The target was group 2 truncated hemoglobin GlbO.

Target sequence: MPSSDSPRAVASLTLKTQPAPGQPAPTQSFYEAVGGEATFERLANAFYAQVAEDPIMRPMYPDEDLRPAARRLQMFLEQYWGGPHTYSEERGHPRLRMRHAPYAIGERERDAWLRCMRHAMDEVALAPEYDRVMWEYMERAADFMRNA

Starting minibinder: GMSQQELVNAVANLVYAKLEKVYDDMKKEGASDEEIKKVLEEESDKAWKIFKPVLSNGFESVEEFKKEMLSWFFN

Predicted structure:
């Protein structure tokens, strides 16, 4: 006869933490491994602190207040690296903003962006393996955004 | 804060800005619409790979994403 510590009760707890029955549960996302929200908040804030003082990057942000841009970056990076996101709201087709004259983003702008990001990553001081993985992504994203 | 939809829109608009510059430069160099469409599709594929964890919250597939990206240039 099963005890009051039945396998069903244990399985129920496991199912609340696991995405699929019969597969090993994910142990830890990259997001969790590097310190979660606090880490990405620090990174985004450190990056925009550098942007605020960078003569190449600052003019690319017309708003006086850079905090909304920092929040957008934080949310993007959290989501990219396995952080929580909720896709429970009703979705419409994503709406595009009105077209604007494109900014020229050449090697100079790419390098400035990466310089600001490198400084921010140094300030956050991730363990070397995590730093390498994230930095490689930052380089690929910055390379993609070049348009000149 | 920013909603999930707002984040998807921000990323999609970032991609559009890149594609718009590519379109304008290729037009300036005399490329045909067919040549431009091919390049924009390739750039959209690259964007999907780089931004998929976010873009997939607003687009059901890379094909839907590419169709939306190109619709501004080739309706």
């Amino acid at each position: 006869m099963p005890s009051s510590d039945s396998p069903r009760a244990v399985a129920s707890l496991t199912l609340k933490t696991q995405p699929a029955p019969g597969q090993p549960a994910p142990t830890q996302s990259f997001y969790e491994a590097v310190g979660g929200e606090a880490t990405f908040e620090r990174l985004a804030n450190a990056f925009y602190a550098q942007v605020a003082e960078d003569p190449i990057m600052r003019p690319m942000y017309p708003d006086e207040d850079l905090r909304p841009a920092a929040r957008r970056l934080q949310m993007f990076l959290e989501q990219y690296w396995g952080g929580p996101h909720t896709y429970s709201e009703e979705r419409g087709h994503p709406r595009l903003r009105m077209r604007h004259a494109p900014y020229a983003i050449g090697e100079r702008e790419r390098d400035a962006w990466l310089r600001c990001m490198r400084h921010a990553m140094d300030e956050v001081a991730l363990a070397p393996e995590y730093d390498r993985v994230m930095w490689e992504y930052m380089e690929r994203a910055a390379d993609f955004m070049r348009n000149a | 804060g920013m909603s999930q939809q707002e984040l998807v829109n921000a990323v999609a608009n970032l991609v559009y800005a890149k594609l718009e510059k590519v379109y304008d430069d290729m037009k300036k160099e005399g490329a045909s619409d067919e040549e431009i469409k091919k390049v924009l599709e390739e750039e959209s594929d690259k964007a999907w790979k780089i931004f998929k964890p976010v873009l997939s919250n607003g687009f059901e597939s890379v094909e839907e994403f590419k169709k939306e990206m190109l619709s501004w240039f080739f309706n």

Nothing here was measured experimentally; both the structures and the effects on binding are computational predictions.

## Round 1

The binder received arginine in place of Leu7, glutamine in place of Lys21 and glutamine in place of Gly58. On the target, Leu7 had rested against Met75 and Phe76, Lys21 had met Pro102, Ala104 and Asn147, and Gly58 had grazed Pro94. The prediction: a worse binder than the starting design, which remained the parent, the best design so far. The variant could not be placed reliably, but a charge beside the target's nonpolar Met75 and Phe76 may have been costly.

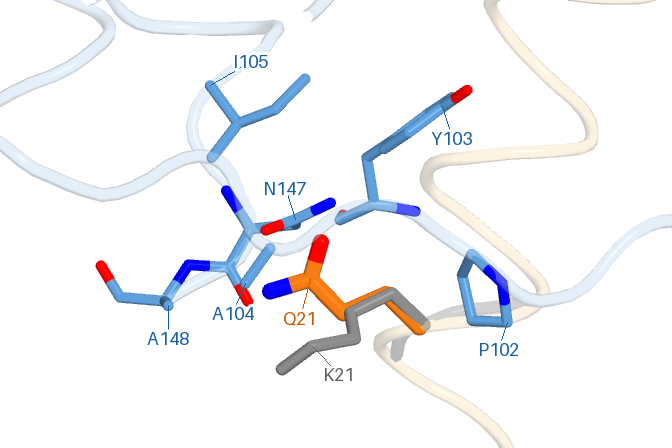
Glutamine (orange) in place of Lys21 (gray), overlaid on the parent's pose near target Pro102, Ala104 and Asn147 (blue). In every panel, a dashed line is a polar contact in that particular model; the text goes by what most predictions agree on, which may be fewer bonds.

## Round 2

Aspartate went in place of Pro53, which had leaned on target Tyr80. Recognition of the target was predicted to deteriorate. No dependable pose emerged; a carboxylate probably suited the aromatic neighbor less than proline's nonpolar ring had.

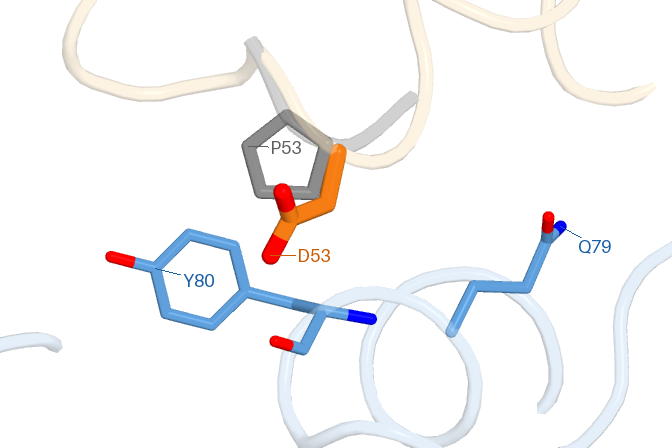
Aspartate in place of Pro53, near target Gln79 and Tyr80.

## Round 3

This round put isoleucine in place of Asn9 and tyrosine in place of Phe51. Asn9 had touched target Pro94 and hydrogen-bonded to the Arg95 backbone; Phe51 had contacted target Phe76 and Phe144. In the modelled complex, the variant bound less favorably than the parent. Its placement was uncertain, but losing a hydrogen bond or burying a hydroxyl could have been responsible.

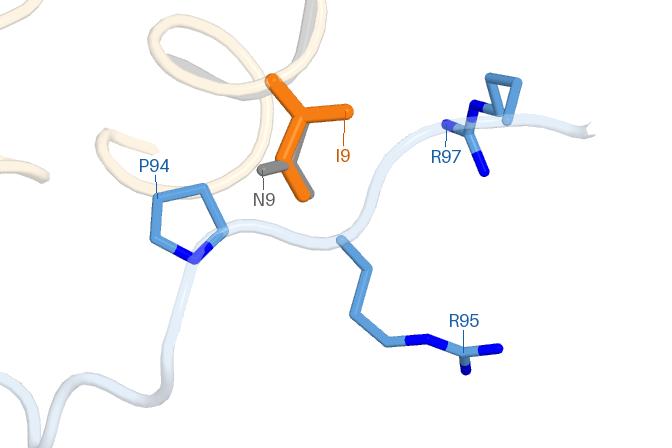
Isoleucine in place of Asn9, overlaid on the parent's pose near target Pro94 and Arg95.

## Round 4

The changes were glutamate in place of Leu7, leucine in place of Ala12 and methionine in place of Lys21. Ala12 had brushed target Leu96, while Leu7 and Lys21 sat as in round 1. Predicted affinity decreased, and the pose was unresolved. A charge at binder position 7 was again a suspect, but both rounds also removed Lys21, which had hydrogen-bonded to the target's Asn147 backbone.

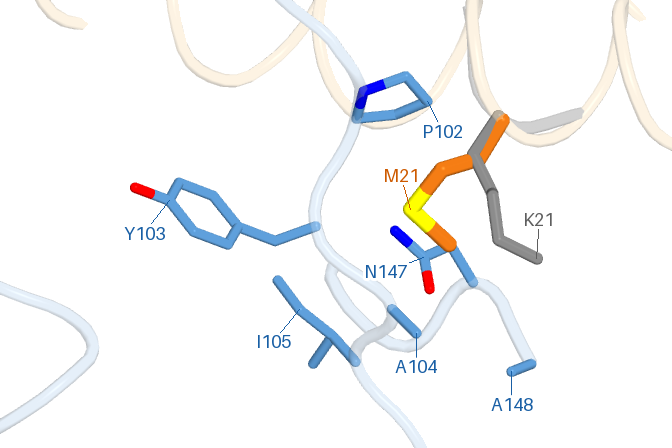
Methionine in place of Lys21, overlaid on the parent's pose near target Pro102, Ala104 and Asn147.

## Round 5

Lysine went in place of Gln4, and tyrosine in place of Phe59. Gln4 had hydrogen-bonded to target Gln79 and touched Tyr87; Phe59 had rested on target Pro94. The variant was dropped, being predicted to bind worse. Its contacts could not be read with confidence, though lysine, unable to accept a hydrogen bond, may have substituted poorly for glutamine.

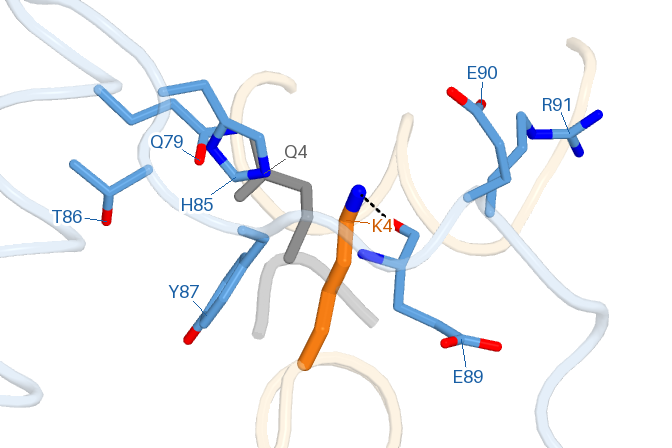
Lysine in place of Gln4, near target Gln79 and Tyr87.

## Round 6

The variant had leucine in place of Met2, which had lain against target Arg72 and Met75, and glutamate in place of Asn57, a hydrogen-bond partner of target Gln79. The prediction: essentially no change in binding, so the parent stayed. Leu2 kept both contacts. The backbones of binder Ser56 and Glu57 bonded to target Arg91, perhaps offsetting lost bonds to target Gln79 and His93.

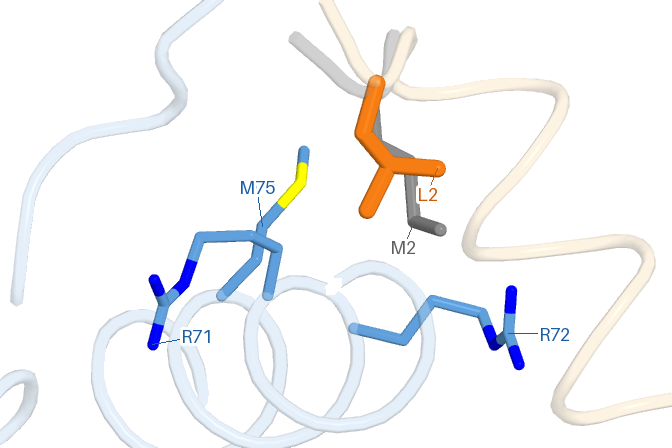
Leucine in place of Met2, near target Arg72 and Met75.

## Round 7

Lysine went in place of Glu20 in the first helix, and glycine in place of Ala47 in the second. Glu20 had formed a salt bridge with target Arg99, and Ala47 had pressed against target Phe144. Recognition was predicted to improve greatly, and this variant became the parent.

Lys20 had no steady partner and Gly47 only grazed Phe144, so the contacts did not explain the gain. Removing a methyl group may have given the target's ring room, but neither change was tested alone.

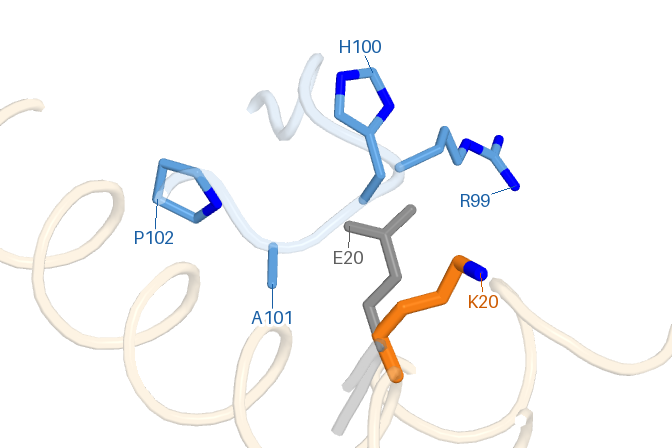
Lysine in place of Glu20, near target Arg99 and Pro102.

## Round 8

Asparagine went in place of Phe59, the loop residue against target Pro94. In the modelled complex, the variant bound less favorably than the parent. Asn59 found no lasting contact, and the binder shifted, gaining some contacts but losing others with target Met75, Tyr80 and Arg95. The ring had probably helped hold the pose.

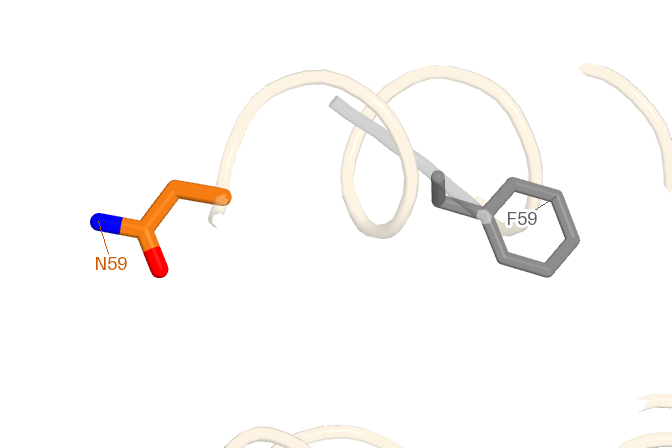
Asparagine in place of Phe59, with the parent overlaid on the new pose and no target residue close enough to draw.

## Round 9

The changes were methionine in place of Lys18 and glycine in place of Met69. Lys18 had touched target Phe144 and hydrogen-bonded to its backbone; Met69 had skimmed target Leu96. Affinity was expected to decrease. Met18 contacted target Phe144 and Met145 without the hydrogen bond, and Gly69 had no steady partner. The missing bond, or a third helix loosened by glycine, could have explained the decline.

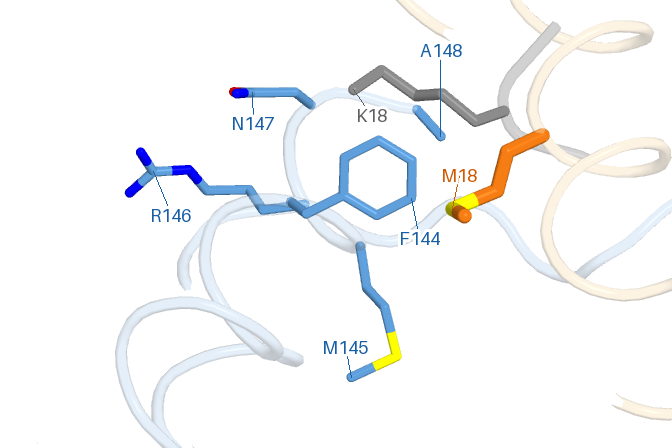
Methionine in place of Lys18, near target Phe144 and Met145.

## Round 10

Valine went in place of Asn13, which had scarcely reached target Met98. The variant was set aside for weaker predicted binding. Val13 actually made fuller contact with Met98, so added contact was no guarantee of improvement. Valine's low helix propensity may have outweighed it.

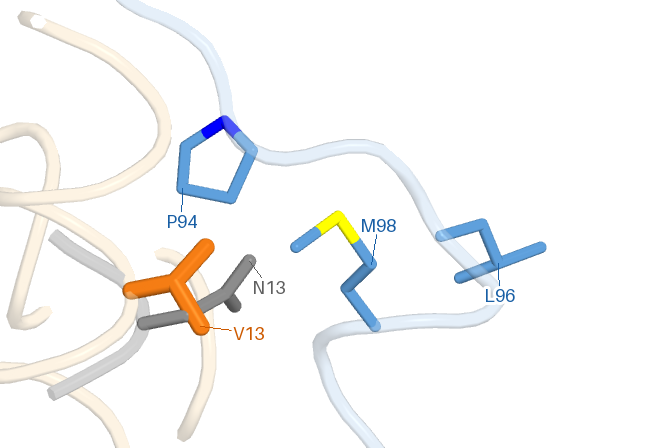
Valine in place of Asn13, near target Leu96 and Met98.

## Round 11

This round combined lysine in place of Val15, tryptophan in place of Tyr16 and glutamine in place of Ser56. Val15 had touched target Phe144, Tyr16 had lain along target Met98, Arg99 and His100, and Ser56 had lacked a steady partner. The prediction: a far worse binder, with no trustworthy pose. A charge beside Phe144 or an oversized ring near Met98 might have disrupted the fit.

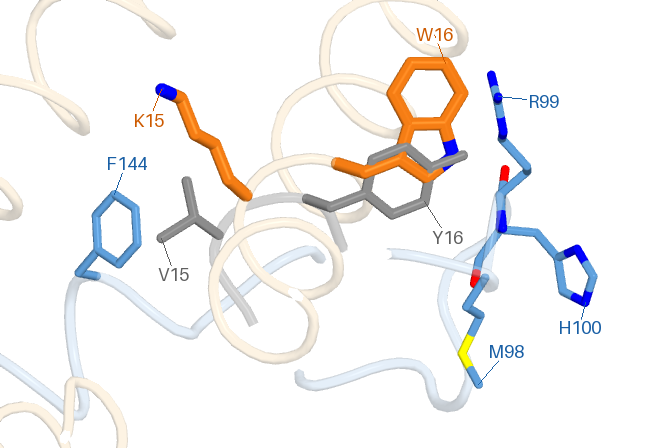
Tryptophan in place of Tyr16 and lysine in place of Val15, overlaid on the parent's pose near target Met98, Arg99, His100 and Phe144.

## Round 12

Isoleucine went in place of Gly47, which had lightly touched target Phe144. Recognition was predicted to deteriorate sharply. Although no reliable pose was available, this single change suggested that the space beside Phe144 could not hold a bulky, branched side chain.

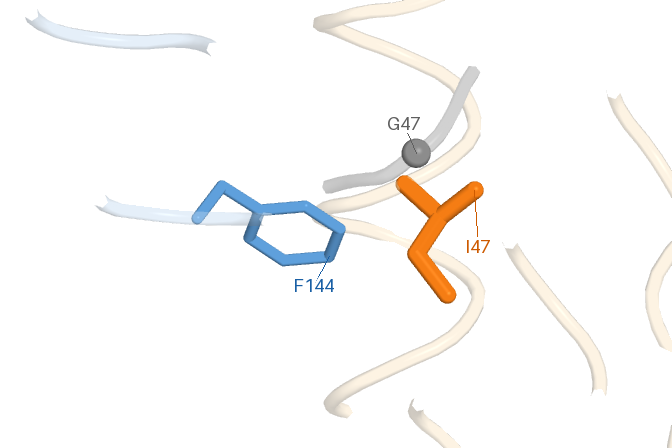
Isoleucine in place of Gly47, near target Phe144.

## Round 13

The binder took lysine in place of Gln4, histidine in place of Asn57 and tyrosine in place of Glu68. Both amides had hydrogen-bonded to target Gln79, and Glu68 had brushed target His93 and Leu96. Modelled binding was less favorable than the parent's. His57 kept its bond and Tyr68 gained one to the target's Pro94 backbone, but Lys4 merely touched target Tyr87. As in round 5, losing Gln4 was a plausible but unisolated cause.

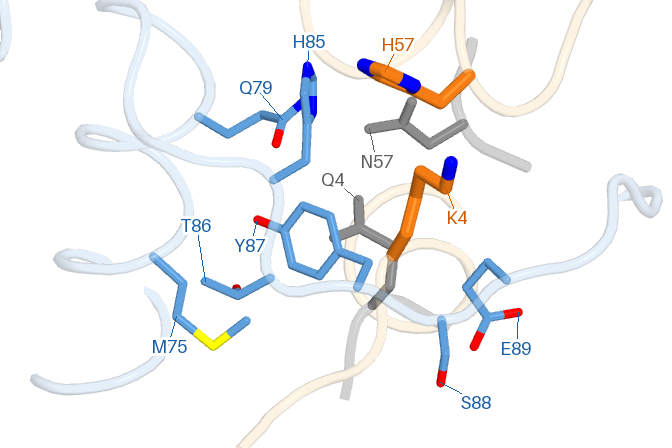
Lysine in place of Gln4 and histidine in place of Asn57, near target Gln79 and Tyr87.

## Round 14

Tyrosine went in place of both Asn13 and Val15, and phenylalanine in place of Lys20. Asn13 had grazed target Met98, Val15 had met target Phe144, and Lys20 had made no lasting contact. Predicted affinity fell steeply, and the binder could not be placed with confidence. Three new rings along one helix may have crowded the interface.

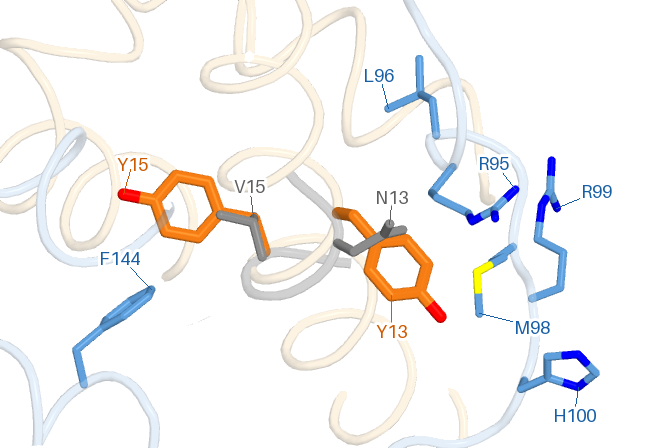
Tyrosines in place of Asn13 and Val15, near target Met98 and Phe144.

## Round 15

Isoleucine went in place of Leu7, which had sat against target Met75 and Phe76. The variant was kept as the new parent, being predicted to bind better. Ile7 held both contacts and also reached target Gln79. Binder Asn13 and Lys18 gained hydrogen bonds to the target backbone at Arg97 and Arg146, respectively, so the different branching may have subtly reseated the helix.

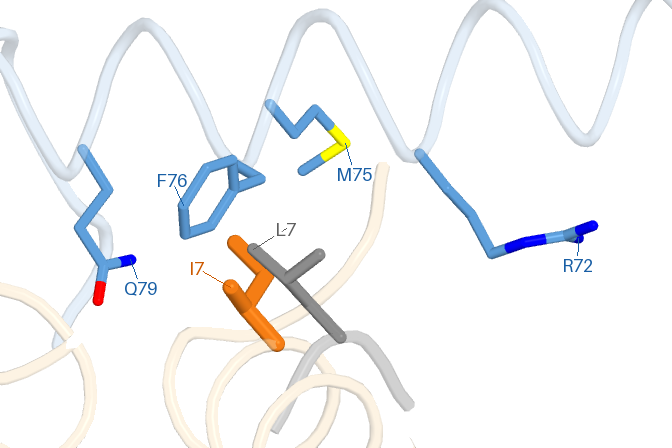
Isoleucine in place of Leu7, near target Met75, Phe76 and Gln79.

## Round 16

The changes were alanine in place of Gly47, which had skimmed target Phe144, and isoleucine in place of Val54, which had contacted target Phe76, Gln79 and Tyr80. The prediction: a worse binder. Ile54 kept the same partners, while Ala47 again pressed on Phe144. This fitted a preference for glycine there, although the larger Ile54 could also have contributed.

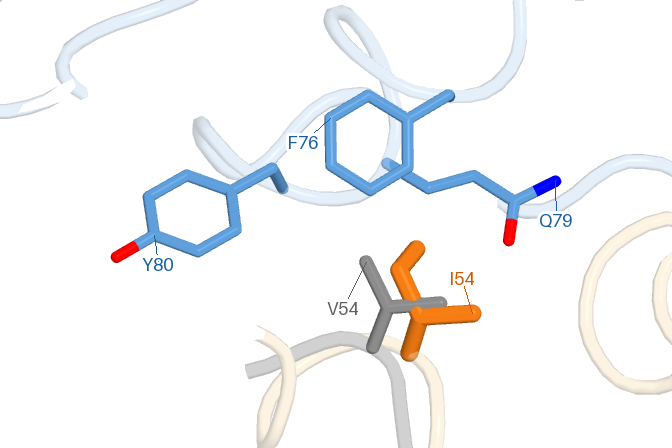
Isoleucine in place of Val54, near target Phe76, Gln79 and Tyr80.

## Round 17

Tryptophan went in place of Phe59, the partner of target Pro94, and arginine in place of Glu68, which had grazed target His93, Pro94 and Leu96. Recognition was predicted to continue roughly unaltered, and the parent stayed. Trp59 retained Pro94 and bonded through its backbone to target Arg91, while Arg68 lay against Leu96. The site apparently tolerated a larger ring.

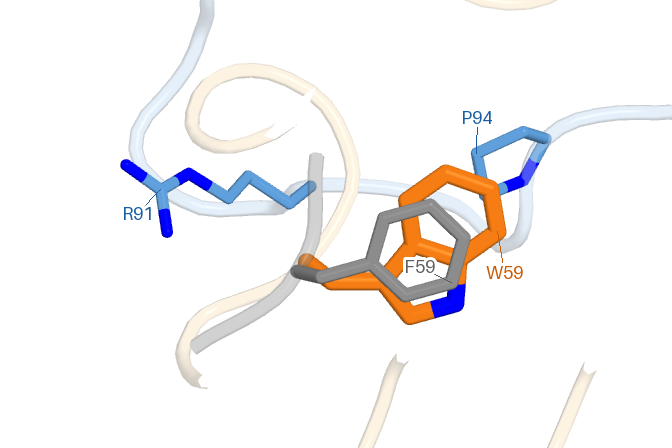
Tryptophan in place of Phe59, near target Arg91 and Pro94.

## Round 18

The binder received leucine in place of Ile7, arginine in place of Ala17 and methionine in place of Trp72. On the target, Ile7 had contacted Met75, Phe76 and Gln79, Ala17 had brushed Pro102, and Trp72 had rested on Leu96. In the modelled complex, the variant bound more favorably than the parent, and all three changes were kept.

Leu7 no longer reached Gln79, Arg17 only brushed Pro102, and Met72 retained Leu96. Binder Gln4 gained hydrogen bonds to target Gln79 and the Thr86 backbone. Since isoleucine had outperformed leucine in round 15, the gain probably came from Arg17, Met72 or the combination of changes.

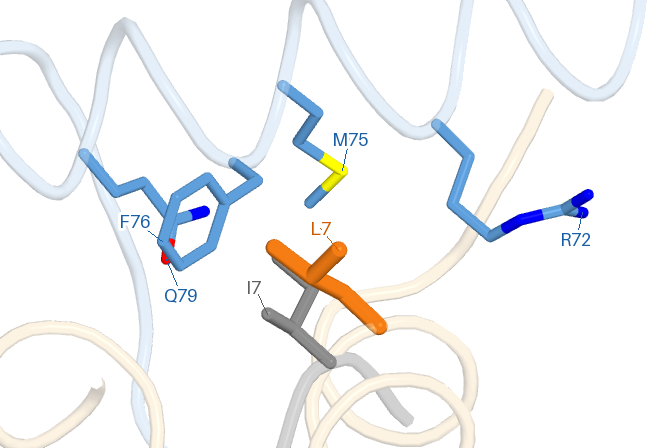
Leucine in place of Ile7, near target Met75, Phe76 and Gln79.

## What the predictions favored

The round 18 variant was the best overall and was predicted to bind far better than the start, from which it differed by Arg17, Lys20, Gly47 and Met72.

Final sequence: GMSQQELVNAVANLVYRKLKKVYDDMKKEGASDEEIKKVLEEESDKGWKIFKPVLSNGFESVEEFKKEMLSMFFN

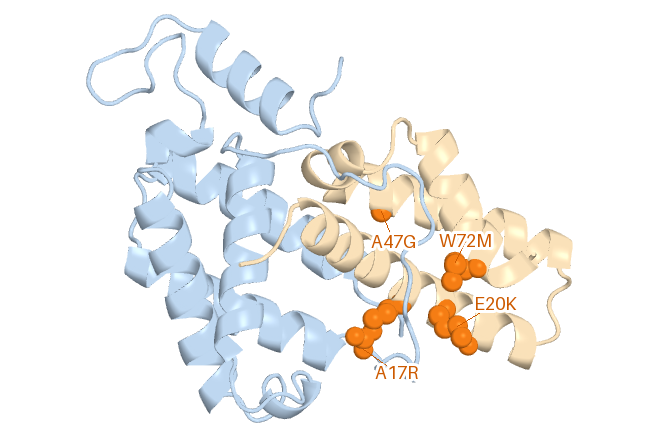
The final complex, with the target pale blue, the binder pale orange and side chains that differ from the start as orange spheres.

The predictions favored a closely fitted nonpolar face. Binder Leu7, Val11, Phe51 and Val54 covered target Phe76, and binder Val15, Ile50 and Phe51 met target Phe144. Position 7 suited leucine or isoleucine, and position 47 did best as glycine. Proline was preferred over aspartate at binder position 53, against target Tyr80, and phenylalanine or tryptophan suited position 59, beside the target loop around Gly92 and Pro94.

Around that face, the favored design kept hydrogen-bonding side chains: Gln4 and Asn57 for target Gln79, and Lys18 for the target backbone at Phe144 and Arg146.

Single changes argued against bulk at binder position 47, aspartate at 53, asparagine at 59 and valine at 13. Combined changes argued, less certainly, against charge at 7, charge or bulk at 15, and giving up Gln4, Lys18 or Lys21.